# Side-chain replacements in a minibinder against a colicin D immunity domain protein

## The starting interface

The starting design was a 69-residue minibinder that laid two helices against its target, a colicin D immunity protein domain-containing protein from Duganella radicis. None of the binders was made or assayed; their structures and binding outcomes alike were computed.

Target sequence: MSNQKSDWRERIMRTAFDKFSYLIGLFLRQQLSAQEFSGTFINQFLDEKEPLPEPLFLLLDELFGDADSFTTDQGLLAENPGFYLDEKGLEAKTRDILRRMQMWHTRSQDAVEAMRQFEKIEGVEEQQILDWIAEGRT

Starting binder sequence: SELRRQIAEVKRRIRIKERRLERAKQKLMELGPEFRSMYERVIRRLERMIAELERIKDELERRLREEEQ

Structure prediction before any mutation:
Amino acid sequence: MSNQKSDWRERIMRTAFDKFSYLIGLFLRQQLSAQEFSGTFINQFLDEKEPLPEPLFLLLDELFGDADSFTTDQGLLAENPGFYLDEKGLEAKTRDILRRMQMWHTRSQDAVEAMRQFEKIEGVEEQQILDWIAEGRT
Amino acid sequence: SELRRQIAEVKRRIRIKERRLERAKQKLMELGPEFRSMYERVIRRLERMIAELERIKDELERRLREEEQ
């Protein structure tokens, strides 16, 4: 049996990663407009009920700033080009965030798997130590 | 006028961000101390964005006064 604390964290990361990746995917596959995506993403991010792992949170917070800066207002875009994003700008930022989310997720899965292998080795040693303690308890 | 339309739009965006700011503050109050720094980051971002929108609004209002003279 895997470590209960490790299983709990893994389930939360997988659920959060899957949920946001799915929404981002809808936008990048043109199944949501930039207007629909930005509003929906912001609400989902601000309404998340469970704590996000900090590395994922920081990536989503960056995308939150990009989504919050999106506008279709050409006057605002023209006057403030370093502040506002159009649809192409939001799409580019979103692709970059997804790529970085996926890289983080892969590294996290590798680290969890390494910890499980270490715990299997440690558990065997721990059981032997416990057996010795039980046998030698005086 | 176009300036009046832009001022109205910026004011609307400020109201939206102010509501998002209140939601983030509410979230901060609900979470434990280990998550406080993350939501303080969201709050600071929203406060900076509201401040920039106020600057944009003030500039548009200045231009509108000039245009009406």
């Amino acid at each position: 049996m895997s470590n209960q604390k490790s299983d709990w964290r893994e389930r939360i990361m997988r659920t959060a990663f899957d949920k946001f990746s799915y929404l981002i995917g809808l936008f990048l596959r043109q199944q949501l407009s930039a207007q629909e995506f930005s509003g929906t993403f912001i609400n989902q991010f601000l309404d998340e009920k469970e704590p996000l792992p900090e590395p994922l949170f920081l990536l989503l917070d960056e995308l939150f700033g990009d989504a919050d800066s999106f506008t279709t207002d050409q006057g605002l875009l023209a006057e403030n080009p370093g502040f506002y994003l159009d649809e192409k700008g939001l799409e580019a930022k979103t692709r970059d965030i997804l790529r970085r989310m996926q890289m983080w997720h892969t590294r996290s899965q590798d680290a969890v798997e390494a910890m499980r292998q270490f715990e299997k080795i440690e558990g065997v040693e721990e059981q032997q130590i416990l057996d010795w303690i039980a046998e030698g308890r005086t | 006028s176009e300036l009046r339309r832009q001022i109205a739009e910026v004011k609307r965006r400020i109201r939206i961000k102010e509501r998002r700011l209140e939601r983030a503050k509410q979230k901060l109050m609900e979470l434990g101390p280990e998550f406080r720094s993350m939501y303080e980051r969201v709050i600071r971002r929203l406060e900076r964005m509201i401040a920039e929108l106020e600057r944009i609004k003030d500039e548009l209002e200045r231009r509108l006064r000039e245009e009406e003279q």

Helix 1 made mostly polar contacts. Its R5 paired with target D73, its K17 and R20 with target D68, and its R23 with target D47. Helix 2 supplied most of the nonpolar surface: binder V42 sat against target F45, F57 and F64, while binder M49, E52 and L53 gathered around target F83. Alongside these, binder R41 and R45 formed salt bridges with target D61.

## The polar face of helix 1

The first candidate was E9→R + K27→L. Binder E9 lay near the similarly charged target D73, and binder K27 hydrogen-bonded to the backbone of target E48. Built from the starting design, the variant was predicted to be the weaker binder. R9 bridged to target D73 and L27 rested against target L46 and K49, but binder R5 lost its own bridge to D73, and binder L53 left target F83. The new charge pair may merely have displaced an existing one.

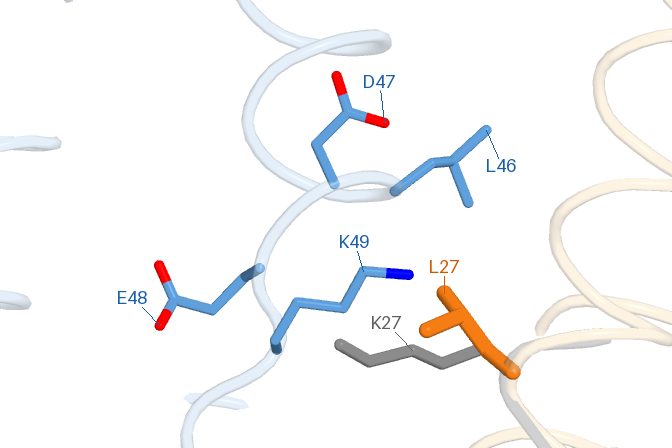
K27→L beside target L46, E48 and K49, with the old side chain in gray, the new one in orange and target residues in blue. In every panel, a dashed line is a polar contact in that particular model; the description keeps to bonds found in a majority of the models.

E9→Q, on its own, removed the negative charge beside target D73. It was a predicted loss for binding. Q9 only grazed target D73 and L76, while binder R13 gave up target T71 and bonded to the backbone of target D68. Any relief of repulsion was apparently outweighed, perhaps by this rearrangement.

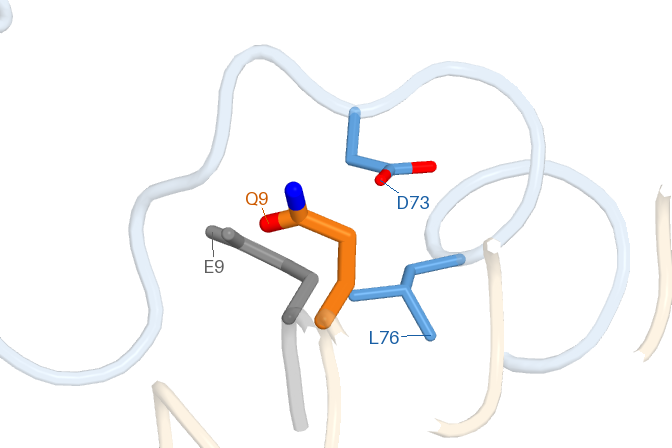
E9→Q beside target D73 and L76.

R13→L + R20→N replaced an arginine that hydrogen-bonded to target T71 and the F70 backbone, and another that contacted target I42 and L46 and bridged to D68. Upon these replacements, the complex was predicted to form more readily, and the candidate became the running best. L13 just brushed target L76, and N20 retained contact with target L46. The contacts, mostly lost, did not explain the gain, and neither replacement could be credited separately.

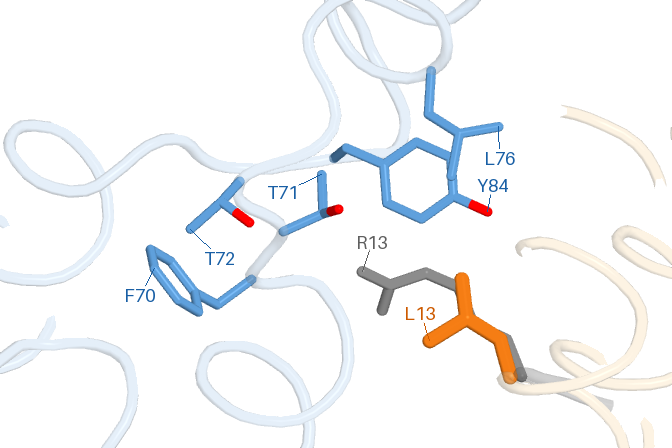
R13→L with target F70, T71, L76 and Y84.

## Helix 2 and the neighbouring rim

In L46→F + E52→V, the binder's leucine had rested on target F64 and its glutamate on target F83. The pair greatly weakened predicted binding. Both new side chains kept those partners, while binder M49 lost target D68. The larger ring may have fitted poorly, or the β-branched valine may have strained the helix.

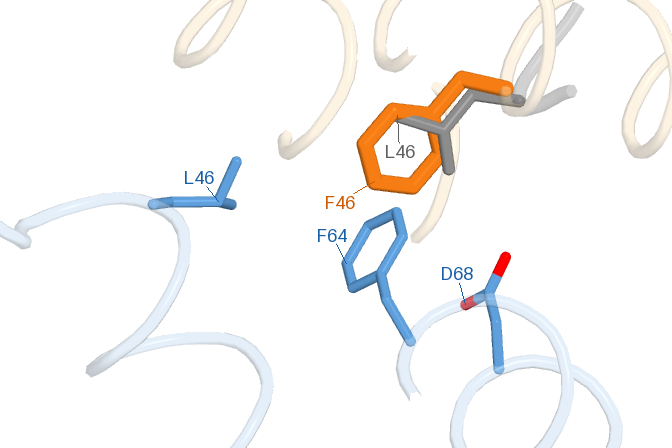
Binder L46→F with target L46, F64 and D68.

K27→N + R45→E changed the lysine bonded to the target E48 backbone and an arginine that bridged to target D61 and lay against G65. With these replacements, the binder was expected to hold the target far more loosely. No reliable bound arrangement emerged, so new contacts could not be assigned. A glutamate facing target D61 would plausibly turn attraction into repulsion, although losing the lysine may also have mattered.

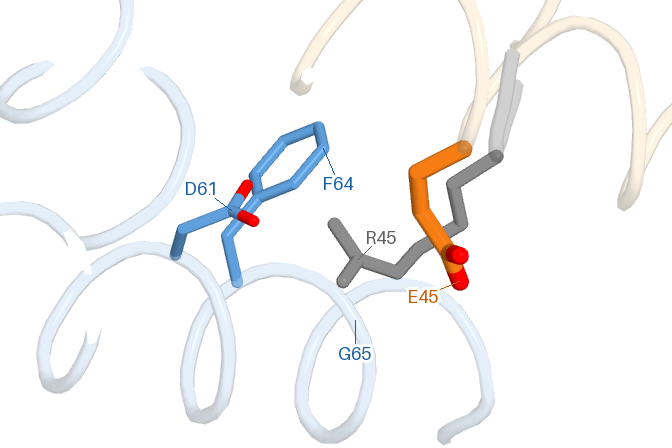
R45→E with target D61, F64 and G65.

E52→G removed a binder side chain that leaned on target F83. Its effect was to boost predicted binding, and it was carried forward. Glycine made little contact with that ring, but binder L53 now reached it, and binder Q6 and R41 settled against target L76 and D61, respectively. Removing the glutamate may have let the leucine approach while reducing negative charge near an acidic target. Valine had also removed that charge, but was bulkier and had come with another replacement.

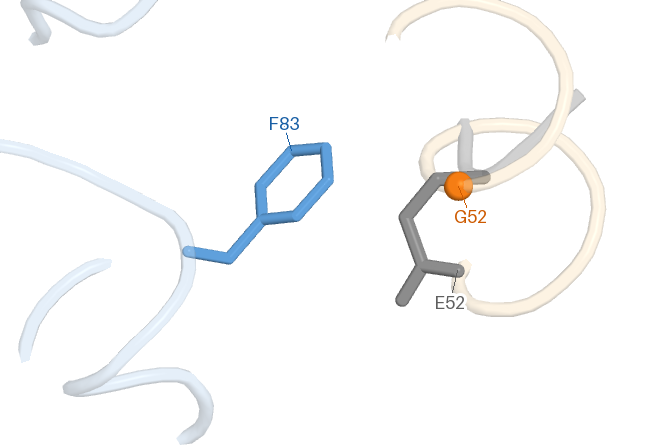
E52→G beside target F83.

The F35→Q variant, built from this new running best, exchanged a ring lying on target P51 for an amide. It was predicted to be neither appreciably stronger nor weaker, and was not retained. Q35 scarcely reached the proline, which suggested that this peripheral contact contributed little.

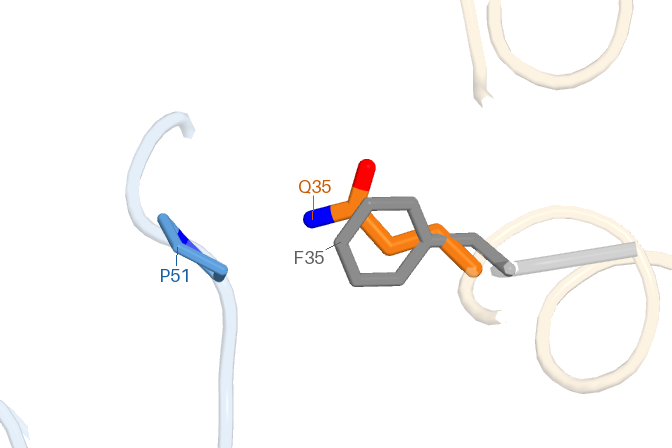
F35→Q beside target P51.

## Helix 1 along target L76 and D47

Q6→A + R23→Y altered a glutamine touching target L76 and an arginine that hydrogen-bonded to target N43, lay on L46 and bridged to D47. The combination was a large loss for modelled binding. The binder could not be placed with confidence. Tyrosine cannot reproduce the arginine's salt bridge, which offered a likely explanation, though the alanine's share remained unknown.

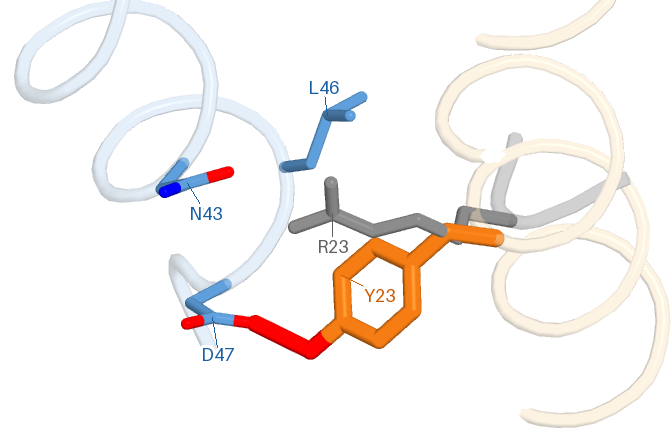
R23→Y with target N43, L46 and D47.

V10→M + L13→R lengthened the binder residue on target L76 and restored arginine where leucine, in the running best, contacted target Y84. The complex was then predicted to form much less readily. M10 kept target L76 and R13 regained the backbone of target F70, but binder Q6 lost its contact with L76. The result agreed with the earlier gain on removing R13, yet crowding by methionine was also possible.

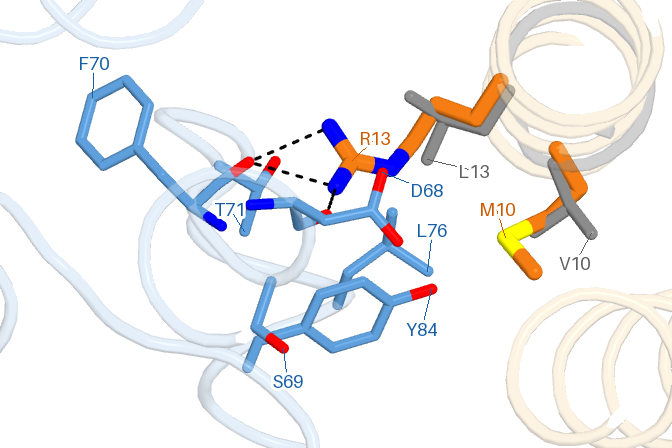
V10→M and L13→R with target F70, T71, L76 and Y84.

L13→Y + N20→L replaced the same leucine on target Y84, together with the asparagine on target L46. This weakened computed binding. Y13 hydrogen-bonded to target T71 and touched L76 and Y84, and L20 reached target I42 as well as L46. Binder L53, however, lost contact with target Y84, so the tyrosine may have gained its place at the expense of helix 2.

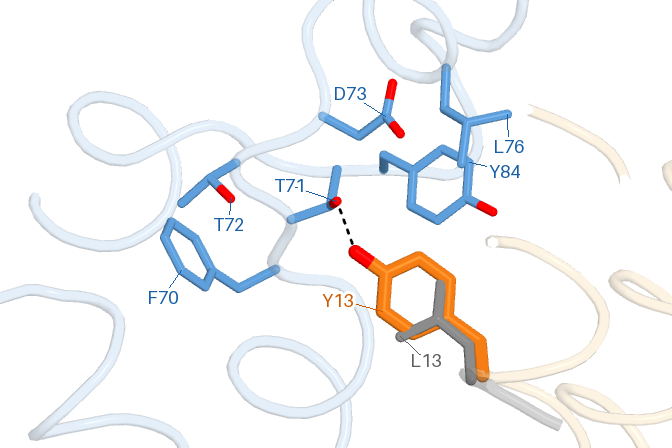
L13→Y with target T71, L76 and Y84.

E9→K + R23→K involved the glutamate near target D73 and L76 and the arginine spanning target N43, L46 and D47. Once both lysines were in place, the binder was predicted to bind more loosely. K23 preserved the salt bridge but not the hydrogen bond to target N43. K9 paired with target D73, while binder R5 lost that partner and binder Q6 and V10 left target L76. As with R9, a positive charge here seemed to compete with binder R5.

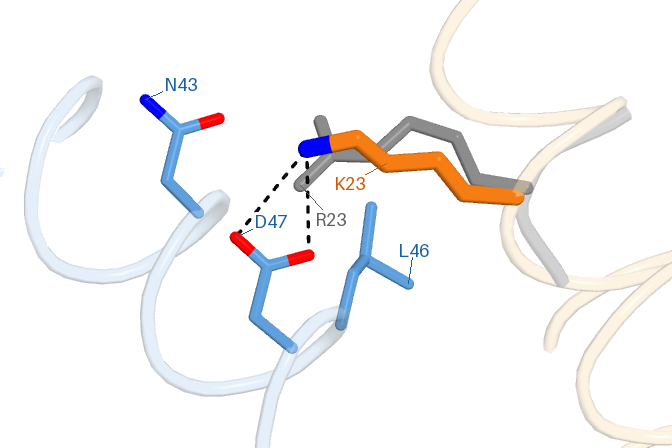
R23→K with target N43, L46 and D47.

Q6→L + E9→D changed binder residues that both touched target L76, the latter also lying near target D73. The net effect was to reduce predicted binding. L6 made only glancing contact with target D73, and D9 remained close to its charge. Binder R5 lost its salt bridge and binder V10 lost target L76, suggesting that this end of the helix was easily unseated.

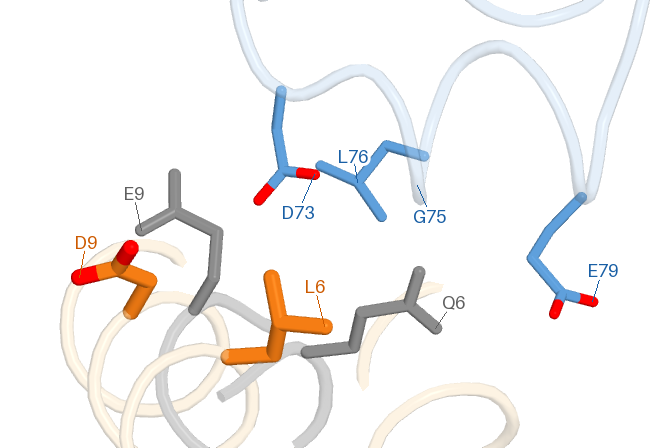
Q6→L and E9→D with target D73, G75, L76 and E79.

## The aromatic patch around target F64

R5→N + V42→W replaced the arginine paired with target D73 and the valine nestled among target F45, F57 and F64. Relative to the running best, this variant was by prediction much the weaker binder. Its position on the target was uncertain. Tryptophan was probably too large for the valine's site, although the loss of the arginine could have contributed.

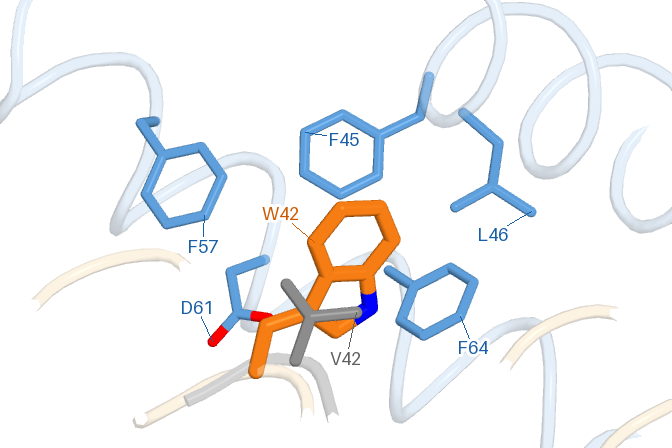
V42→W with target F45, F57 and F64.

R23→Q + L46→W neutralized the binder residue engaging target N43, L46 and D47, and enlarged the one resting on target F64. It was a severe loss for predicted binding, and no dependable model of the complex resulted. Both an uncharged residue at binder position 23 and an aromatic one at position 46 had appeared in earlier large losses, so either could have been responsible.

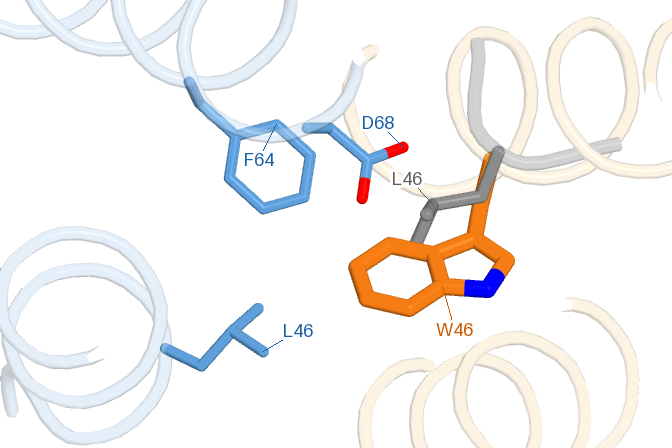
Binder L46→W with target L46, F64 and D68.

## The surfaces at target Y84, L46 and F64

L13→Q + R55→A replaced the leucine on target Y84 and an arginine with no persistent target contact. Upon this change, the complex was expected to form more readily, and the candidate became the running best. Q13 stayed against target Y84 and added a hydrogen bond to it, whereas A55 likewise lacked a lasting partner. An amide suits a tyrosine, which offers both a ring and a hydroxyl group, but helix stabilization by alanine was another possible source of the gain.

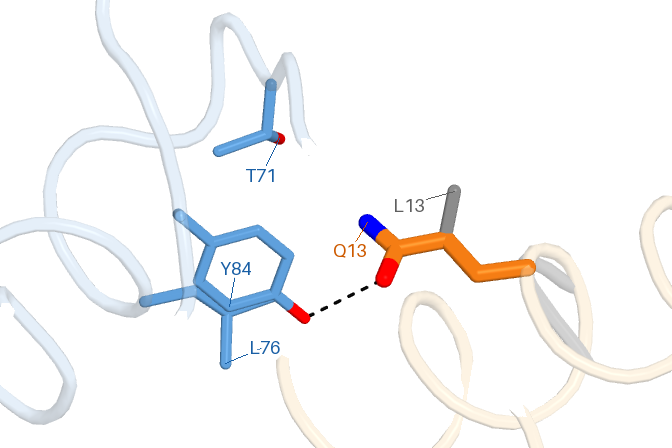
L13→Q with target T71, L76 and Y84.

A24→Q extended a binder side chain that only skimmed target L46. It left modelled binding essentially unchanged and was not kept. Q24 lay against that leucine and hydrogen-bonded to its backbone, but binder R23 lost its contacts with target N43 and L46. The gains and losses appeared to cancel.

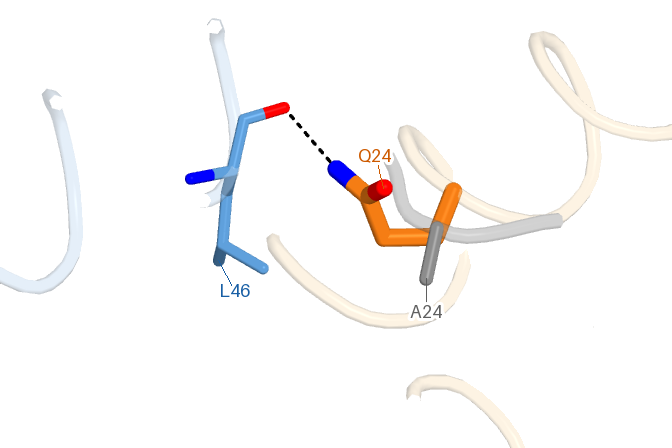
A24→Q beside target L46.

L46→N put a polar side chain in place of the binder leucine on target F64. With it, the binder was predicted to bind about as before, and the running best stood. N46 lightly touched target F64 and D68, and binder V42 lost target F45. Close nonpolar contact at binder position 46 therefore seemed dispensable.

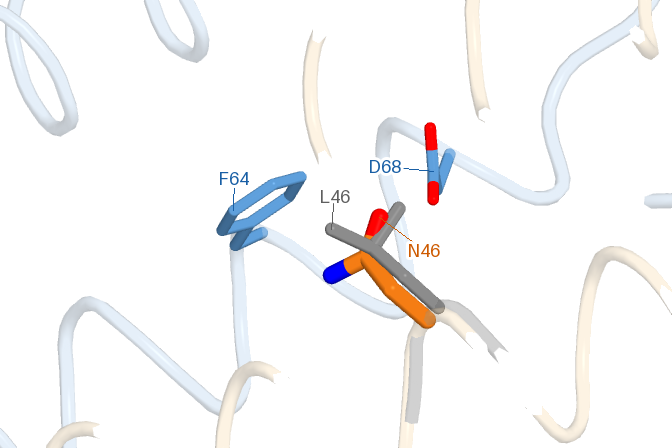
Binder L46→N with target F64 and D68.

## The interface as a whole

The best design overall carried R13→Q + R20→N + E52→G + R55→A relative to the start. It was predicted to bind far better than the starting design, and its interface was modelled with confidence.

Best binder sequence: SELRRQIAEVKRQIRIKERNLERAKQKLMELGPEFRSMYERVIRRLERMIAGLEAIKDELERRLREEEQ

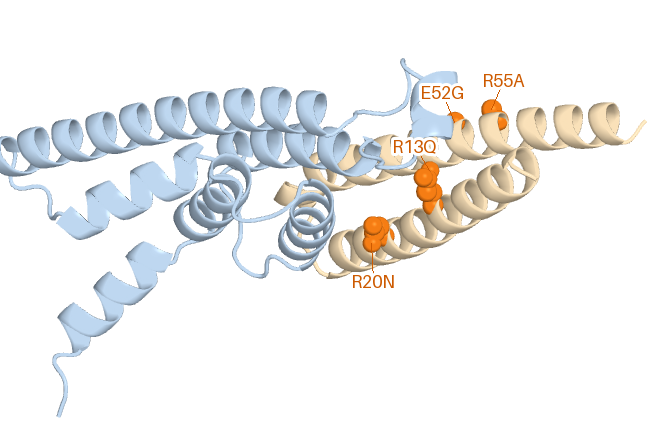
The whole complex, with the target in pale blue, the binder in pale orange and side chains that differ from the start as orange spheres.

The predictions favored a compact nonpolar centre flanked by positive charges. In the best model, binder M38, Y39 and V42 covered the target's F45, F57 and F64 patch, binder M49, L53 and I56 surrounded target F83, and binder Q6 and V10 held target L76. Salt bridges joined binder R5, K17, R23 and R63 to target D73, D68, D47 and E79, respectively, and binder R41 and R45 to target D61. Several of these positions were never varied, so their importance rested on the modelled contacts alone.

Among the binder replacements, glycine at 52 was the only gain shown in isolation; glutamine at 13, asparagine at 20 and alanine at 55 were favored in combinations. Positions 24, 35 and 46 tolerated amides without benefit. The predictions disfavored bulky aromatics at 42 and 46 and the loss of arginine at 23 or 45, although all of that evidence came from paired replacements. They also favored keeping binder E9 despite its acidic neighbour on the target, since every candidate that changed it fared worse. More generally, they gave little reason to add a contact that displaced one already made.